The target is the Tse2 ADP-ribosyltransferase toxin domain-containing protein from Pseudomonadota.

Target sequence: MATTDTDLYRSVMDKNFKSIKVGVYPGDGVLDPRWEATTYFSKKLNRDVISKADVNIVIGGANGPEVEAGGGTSLHDVSGWFPTKEFWIPNGTEYSDEIFIRKDGKQKSCPSNPGLKGYHYQLEPRTRMTVAAFKGALDNMARAAVVQQCRLAKV

Starting minibinder sequence: MDFTKEEVAKLLKDAIKNLEESPKKIEAAKKVVKIAKEYLEEQGKKEELEKNYEKVFGNKDVDTYSEVLLALEILLVLVE

Backbone model:
Amino acid sequence: MATTDTDLYRSVMDKNFKSIKVGVYPGDGVLDPRWEATTYFSKKLNRDVISKADVNIVIGGANGPEVEAGGGTSLHDVSGWFPTKEFWIPNGTEYSDEIFIRKDGKQKSCPSNPGLKGYHYQLEPRTRMTVAAFKGALDNMARAAVVQQCRLAKV
Amino acid sequence: MDFTKEEVAKLLKDAIKNLEESPKKIEAAKKVVKIAKEYLEEQGKKEELEKNYEKVFGNKDVDTYSEVLLALEILLVLVE
Repeated sequence: MATTDTDLYRSVMDKNFKSIKVGVYPGDGVLDPRWEATTYFSKKLNRDVISKADVNIVIGGANGPEVEAGGGTSLHDVSGWFPTKEFWIPNGTEYSDEIFIRKDGKQKSCPSNPGLKGYHYQLEPRTRMTVAAFKGALDNMARAAVVQQCRLAKV
Repeated sequence: MDFTKEEVAKLLKDAIKNLEESPKKIEAAKKVVKIAKEYLEEQGKKEELEKNYEKVFGNKDVDTYSEVLLALEILLVLVE
């Protein structure tokens, strides 16, 4: 069991997480990476666009498909990186040792707000593991983040 | 209700453990959610419920495994 050492923020697309509505916890899957590439029609570009998967999934054994290390869920250590709602993972949030938090070594400027600077982070499987186990670890981390938010608001 | 703070905390801890061990116990866990919310209102902590619990769930009755587990965990923070 490990804990985060900085605040982290996950961009939340409303259409993907309709359940809880209210912006602080959109439900299970808030920390899901894009599991598979998707294709959609872009009216702006007047063509189909491929959104790449964030992870590489391979055929697993008896326990189902597996995710390889090296890809994962994108986060930033500053609020407001995207013009979306955000899920806050406070500093001190507990997470499973099955998750590796990779920090990019280079601070970046936000494209739409160059005065805003921050680091990109990625939640990765520490080793190759089942998709089900990785998703479970991410969902547990999201719940731990809400519990930590509540602890920080109390007192 | 006549529960003490310690008794409500124990109900919540037991419900969390039981639900984690057996998702079939979700209905019993929902009853503990209701008990803990009523306890907090009777103790004059309605503002903490609004600030921490209702901010997450609104007025929704929690229903899924994940919602009920999170509700129990939030309520335990508020009770303790």

All structures and binding outcomes here were predicted by computer, not measured.

## Trial 1: V62P and L78F

V62P and L78F left the design a stronger predicted binder than the starting sequence. On the binder's fourth helix, Leu78 had only grazed the target's Lys154. The larger Phe78 rested against both that lysine and the target's Cys150, although the binder's Asn52 lost its own contact with the cysteine.

A flat, nonpolar ring suits a cysteine's sulfur and a lysine's hydrocarbon stem, which may explain the gain. Binder loop position 62 made no lasting contact as either residue, but proline could have helped by stiffening the loop. Both edits were kept in the running best.

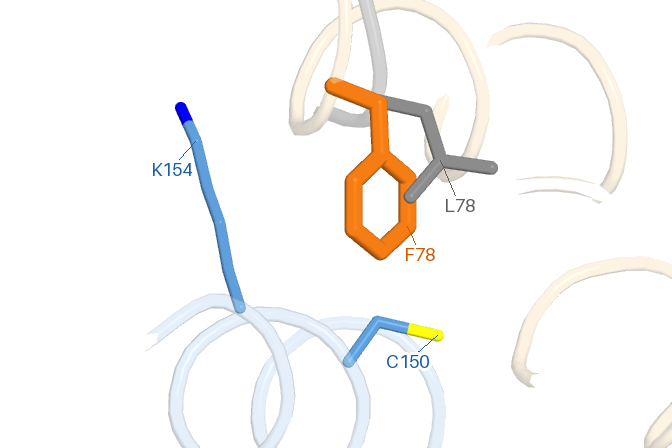
L78F beside the target's Cys150 and Lys154, with the old side chain in gray, the new one in orange and target residues in blue. Throughout, dashed lines are the polar contacts of just the one model drawn; a bond that most other predictions lack is treated as absent in the text.

## Trial 2: S66W, E73Q and F78E

S66W, E73Q and F78E were likely a major setback and were dropped. All three sat on the binder's fourth helix, where Ser66 had hydrogen-bonded to the target's Asp28 and Arg143, and Glu73 had leaned on the target's Val147. The variant could not be placed reliably on the target, so its contacts were unknown. Tryptophan may have been too bulky for serine's polar niche, and glutamate was a poor chemical match for the surface Phe78 had covered.

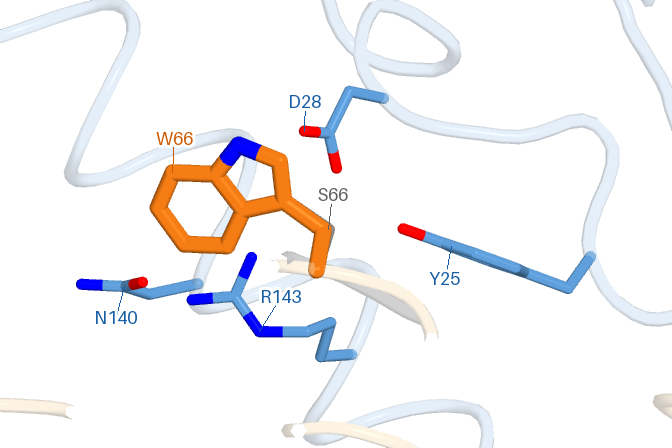
S66W overlaid on the earlier design's pose, near the target's Tyr25, Asp28, Asn140 and Arg143.

## Trial 3: V77D and F78Y

With V77D and F78Y, predicted binding fell sharply. The binder's Val77 had lain against the target's Arg151, while its backbone hydrogen-bonded to the target's Lys154. Aspartate might seem a natural partner for those positive residues, yet no dependable bound arrangement emerged. Losing valine's nonpolar surface could have been the problem, as could adding a hydroxyl to the ring next door. Neither edit was kept.

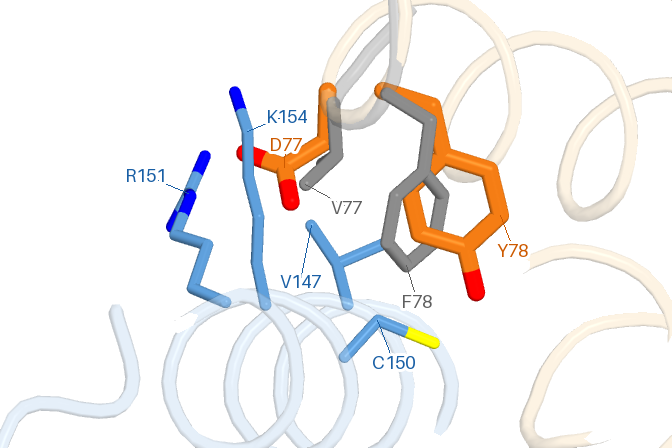
V77D and F78Y laid onto the earlier pose, with the target's Val147, Cys150, Arg151 and Lys154.

## Trial 4: E67Y and V77M

E67Y and V77M made for a much weaker binder in the prediction, so the running best stood. On the fourth helix, Glu67 had contacted the target's Ile20, and Val77 the target's Arg151. The variant's position on the target was uncertain. Methionine kept position 77 nonpolar, so its greater length may have mattered, but the new ring at position 67 could equally have been responsible.

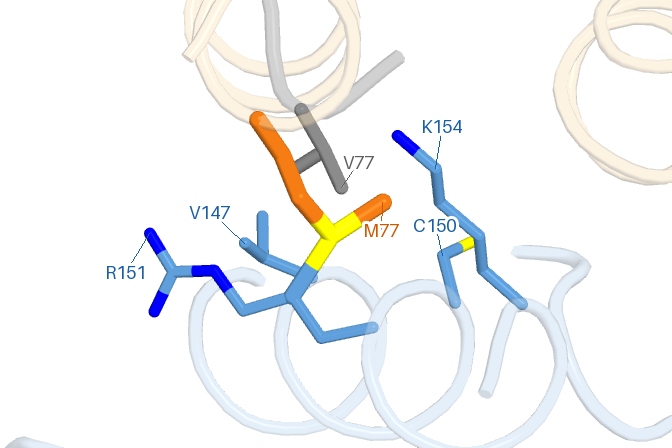
V77M among the target's Val147, Cys150, Arg151 and Lys154.

## Trial 5: L69I, I74F and F78W

L69I, I74F and F78W were predicted to be a large step backward and were discarded. The binder's Ile74 and Phe78 had shared the target's Cys150, while its Leu69 only brushed the target's Arg143. Enlarging two side chains one helical turn apart may have overcrowded the cysteine, even though both stayed hydrophobic. There was no trustworthy complex in which to check that idea.

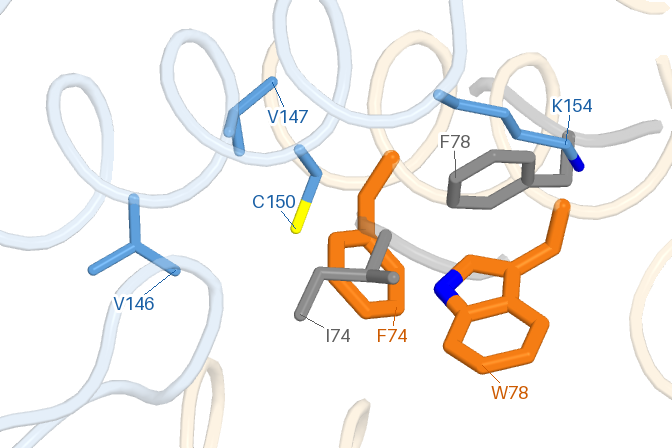
I74F and F78W with the target's Val146, Val147, Cys150 and Lys154.

## Trial 6: L70M, I74Y and F78Y

The computed effect of L70M, I74Y and F78Y was a large decrease in binding. The binder's Leu70 had nestled among the target's Tyr25, Arg143 and Val146, beginning a nonpolar stripe that continued through Ile74 and Phe78. The edits put a more flexible chain and two hydroxyl-bearing rings into that stripe, plausibly spoiling its fit. The variant found no convincing place on the target and was set aside.

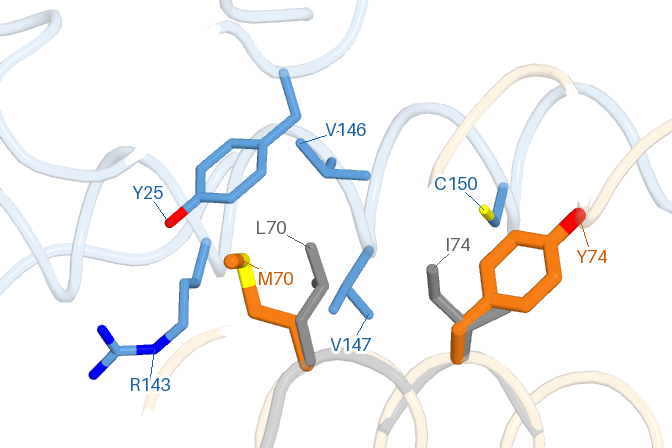
L70M and I74Y superimposed on the earlier pose, near the target's Tyr25, Arg143, Val146 and Cys150.

## Trial 7: S66L and E73L

S66L and E73L left a design expected to bind far more weakly, and neither was retained. Leucine at binder position 73 looked chemically reasonable beside the target's Val147. At position 66, however, it could not replace serine's side-chain hydrogen bonding to the target's Asp28 and Arg143. That loss was a plausible cause, though with two edits and no reliable bound structure it remained an inference.

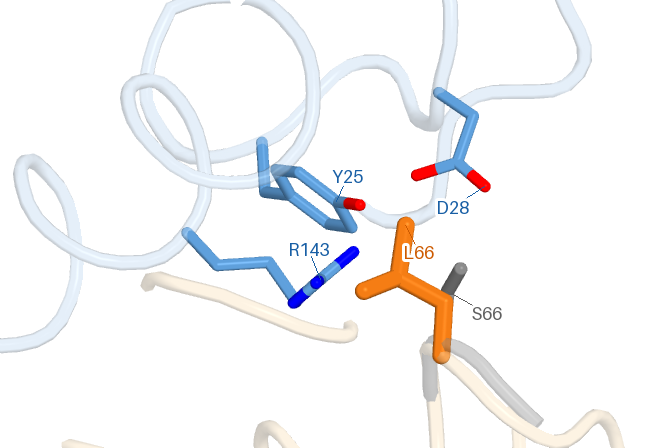
S66L placed on the earlier pose beside the target's Tyr25, Asp28 and Arg143.

## Trial 8: S66G, L70E and F78L

S66G, L70E and F78L were likely a severe setback and went no further. The model could not settle on a complex, but each edit had a possible cost for the binder's fourth helix. Glycine removed the Ser66 hydroxyl and tends to loosen helices. Glutamate put a charge against the target's Tyr25 and Val146, which its Arg143 may not have offset. Leucine at position 78 gave up the ring gained in the first trial.

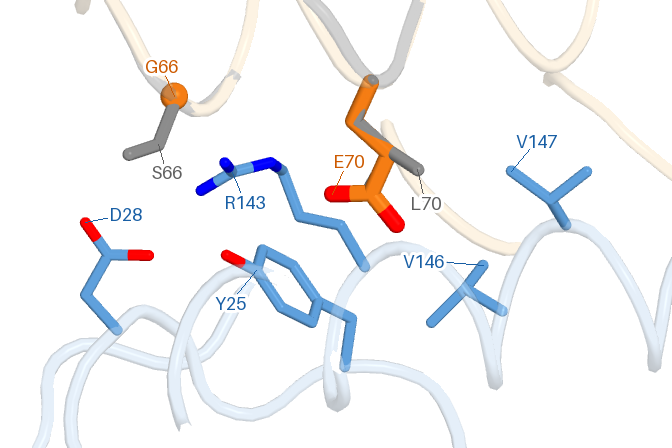
L70E and S66G overlaid on the earlier pose, with the target's Tyr25, Asp28, Arg143 and Val146.

## Trial 9: K55N, V56S and L70K

For K55N, V56S and L70K, predicted binding dropped steeply, leaving the running best unchanged. Lys55 and Val56, on the binder's third helix, had both rested on the target's Val24, and their smaller, polar replacements offered less hydrocarbon to cover it. Lysine at position 70 also brought a positive charge to a site beside the target's Arg143. Both helices may have lost their footing, as the variant had no well-defined placement.

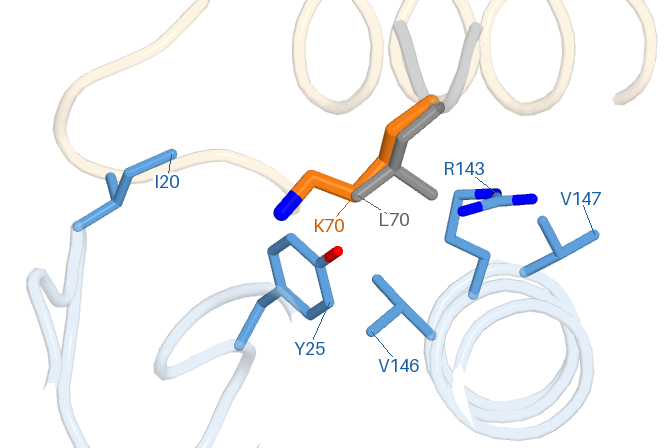
L70K laid onto the earlier pose among the target's Ile20, Tyr25, Arg143 and Val146.

## Trial 10: K55D, V56F and S66D

K55D, V56F and S66D produced a much weaker predicted binder and were rejected. The binder's Asp55 made no stable contact, and its Phe56 lay against the target's Val146, so neither position held the target's Val24 any longer. Asp66 traded serine's hydrogen bonds for a negative charge close to the target's Asp28, probably a repulsive pairing.

Elsewhere, the binder's Phe57 lost the target's Ile20. The target's Arg143 gained a salt bridge with the binder's Glu73 and a contact with its Leu69, but these evidently did not compensate.

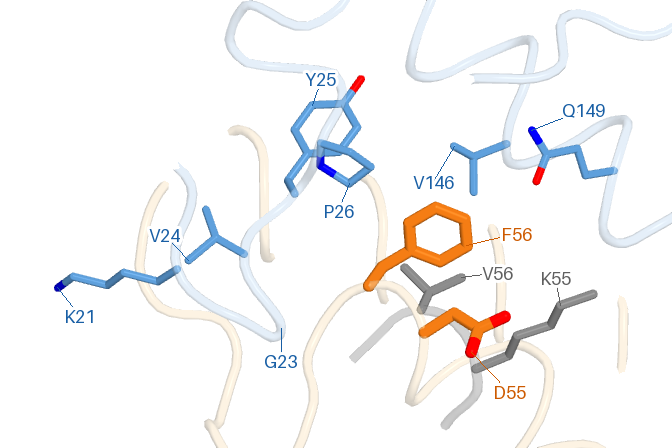
V56F and K55D near the target's Lys21, Val24, Tyr25 and Val146.

## Trial 11: K55M, F78M and E80Y

K55M, F78M and E80Y were a substantial setback in the model and were not adopted. Where the binder's Lys55 had sat against the target's Val24, methionine only skimmed that residue and nearby Lys21. The binder's Met78 lost the target's Cys150 and scarcely reached its Lys154, suggesting that a flexible chain covered this patch less well than a ring.

Binder position 80 went from a glancing contact to a backbone hydrogen bond with Lys154, and Leu69 settled against the target's Arg143. Neither addition rescued the design.

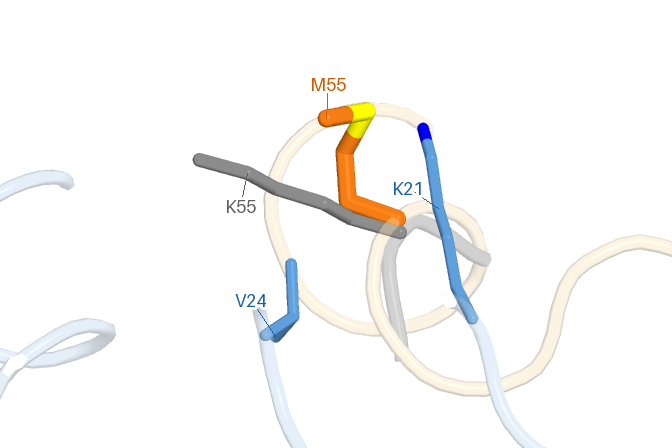
K55M beside the target's Lys21 and Val24.

## Trial 12: S22D, E48N and E73Q

With S22D, E48N and E73Q, predicted binding increased, giving a new running best. On the third helix, Glu48 had made no lasting contact, whereas Asn48 hydrogen-bonded to the backbone of the target's last residue, Val155. An amide can donate a hydrogen bond where a carboxylate cannot, which may have helped secure this edge. The binder's Glu47 also came to rest on Val155, and its Leu69 on the target's Arg143.

Meanwhile, Gln73 only brushed the target's Val147 and Arg143, the binder's Phe57 lost the target's Ile20, and loop position 22 stayed out of contact. No single edit could claim the gain, but E73Q now looked a less likely culprit in trial 2.

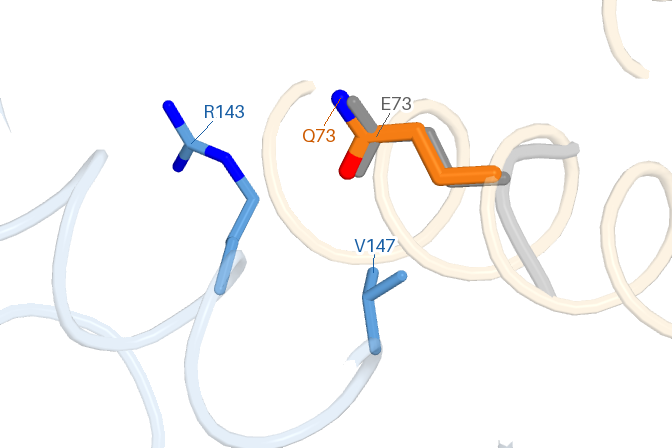
E73Q with the target's Arg143 and Val147.

## Trial 13: D2N, A9I and E21A

D2N, A9I and E21A left an about equally good predicted binder, and the running best was not replaced. These positions, in the binder's opening loop and first helix, had no consistent contact with the target before or after. The binder's Ile74 picked up a contact with the target's Val147, to no clear benefit.

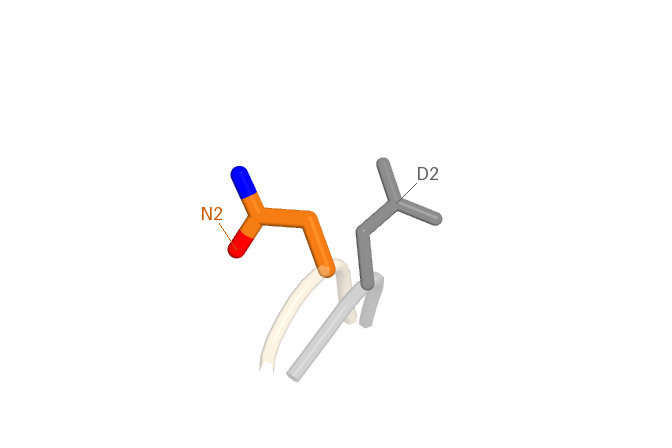
D2N, with no target residue close enough to be drawn.

## Trial 14: N52H and F78L

N52H and F78L were likely a setback and were not carried forward. The binder's Asn52 had hydrogen-bonded to the backbone of the target's Ala153. Histidine touched Ala153 and nearby Cys150 but lacked that bond, while Leu78 still reached Cys150 as phenylalanine had.

The binder's Glu47 and Asn48 both let go of the target's Val155, and its Ile74 lost Cys150. New contacts from the binder's Lys55 and Val77, to the target's Val24 and Cys150 respectively, did not make up the difference. The pattern suggested that the small amides helped hold the target's tail.

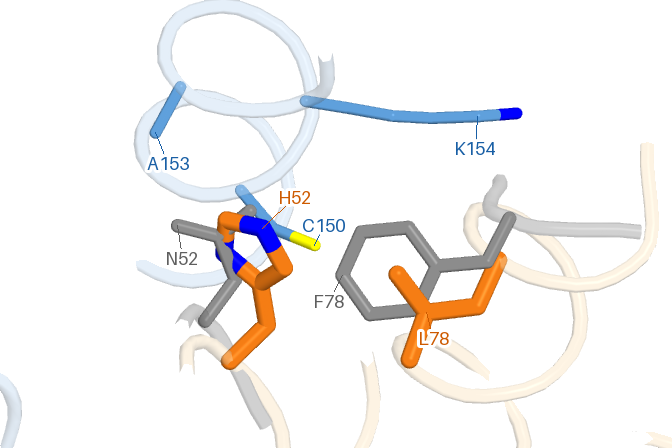
N52H and F78L near the target's Cys150, Ala153 and Lys154.

## Trial 15: V56T, S66I and F78Y

The modelled change in binding for V56T, S66I and F78Y was a large decrease, and all three were dropped. In the running best, Val56 lay against the target's Val146 and Phe78 against its Cys150. The edits added hydroxyls at those nonpolar contacts and removed the one that bonded to the target's Asp28 and Arg143. Any of these mismatches could explain why no credible complex emerged.

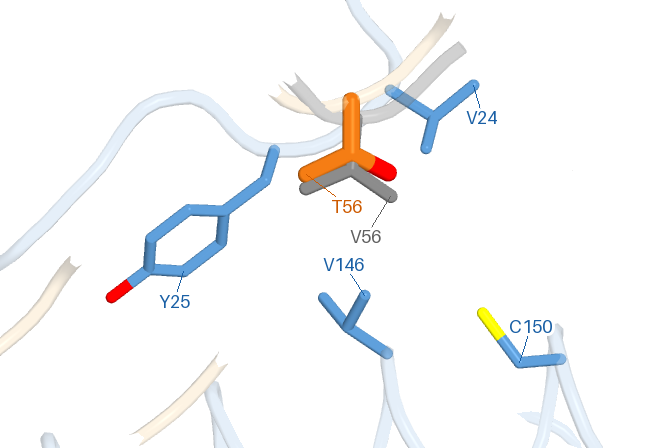
V56T superimposed on the earlier pose, with the target's Val24, Tyr25, Val146 and Cys150.

## Trial 16: E21A, K34A and K45H

E21A, K34A and K45H made the design a stronger predicted binder and joined the running best. They sat on the binder's first, second and third helices respectively, and none held a steady contact with the target before or after. Elsewhere, a hydrogen bond appeared between the backbones of the binder's Val56 and the target's Tyr25. A subtle adjustment of the fold was possible, but direct contacts did not explain how these edits helped. E21A had also been part of the neutral trial 13.

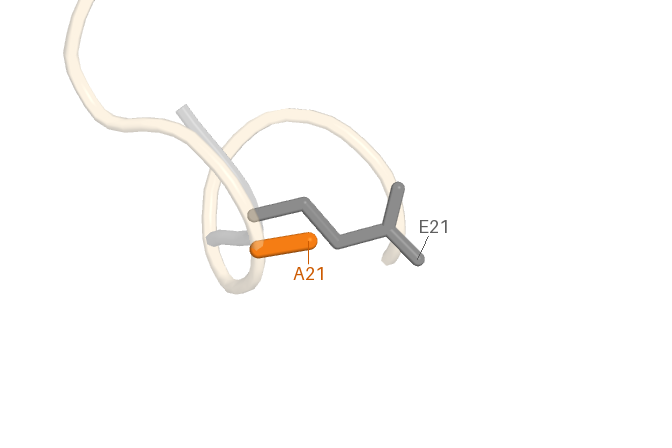
E21A, with no target residue within drawing distance.

## Trial 17: N48R and V56F

N48R and V56F were predicted to be a step backward and were discarded. The binder's Arg48 lay against the target's Val155 but lost asparagine's hydrogen bond to its backbone. Likewise, Phe56 contacted the target's Val146 and Cys150 but gave up the backbone bond to its Tyr25.

The binder's Asn52 and Val77 also lost their hydrogen bonds to the target's Ala153 and Lys154, and Phe78 slipped off that lysine. The larger side chains may have nudged the binder out of alignment.

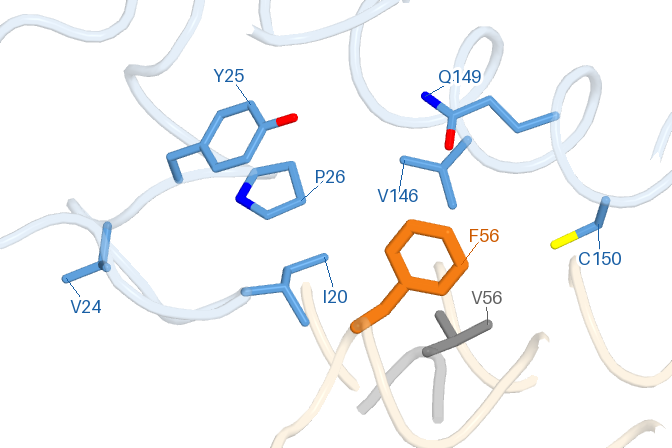
V56F among the target's Val24, Tyr25, Val146 and Cys150.

## The final design

The best design overall came from trial 16. It carried E21A, S22D, K34A, K45H, E48N, V62P, E73Q and L78F, and was predicted to bind far better than the start, with a confidently modelled interface.

Final sequence: MDFTKEEVAKLLKDAIKNLEADPKKIEAAKKVVAIAKEYLEEQGHKENLEKNYEKVFGNKDPDTYSEVLLALQILLVFVE

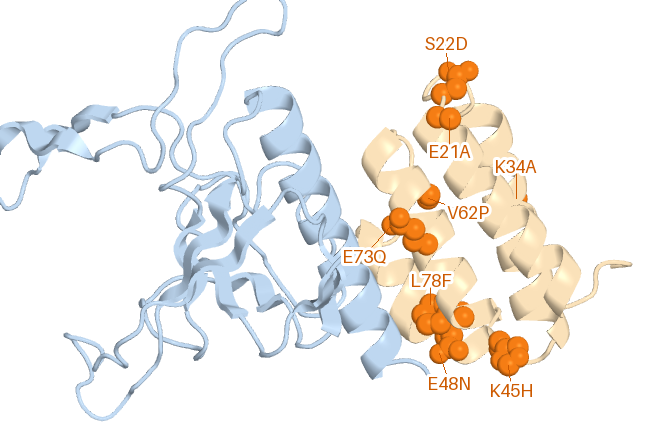
The whole final complex, with the target in pale blue, the binder in pale orange and side chains that differ from the start as orange spheres.

## What this target wants from a binder

The predictions favor a nonpolar stripe on the binder's fourth helix. Leu70 fits among the target's Tyr25, Arg143 and Val146, Ile74 covers its Val147 and Cys150, Val77 meets its Arg151, and Phe78 rests on its Lys154. Beside the stripe, they favor a small hydrogen-bonding residue, Ser66, facing the target's Asp28 and Arg143.

On the third helix, they favor hydrogen bonds to the target's backbone. The short amides of Asn48 and Asn52 reach the target's Val155 and Ala153, Lys55 reaches its Val22, and the backbone of the compact Val56 pairs with its Tyr25.

They disfavor bulk or negative charge at binder position 66, charges in the nonpolar stripe, aromatic rings at 56 or 74, and replacements for Phe78. Because every trial combined edits, these are patterns across variants rather than isolated effects.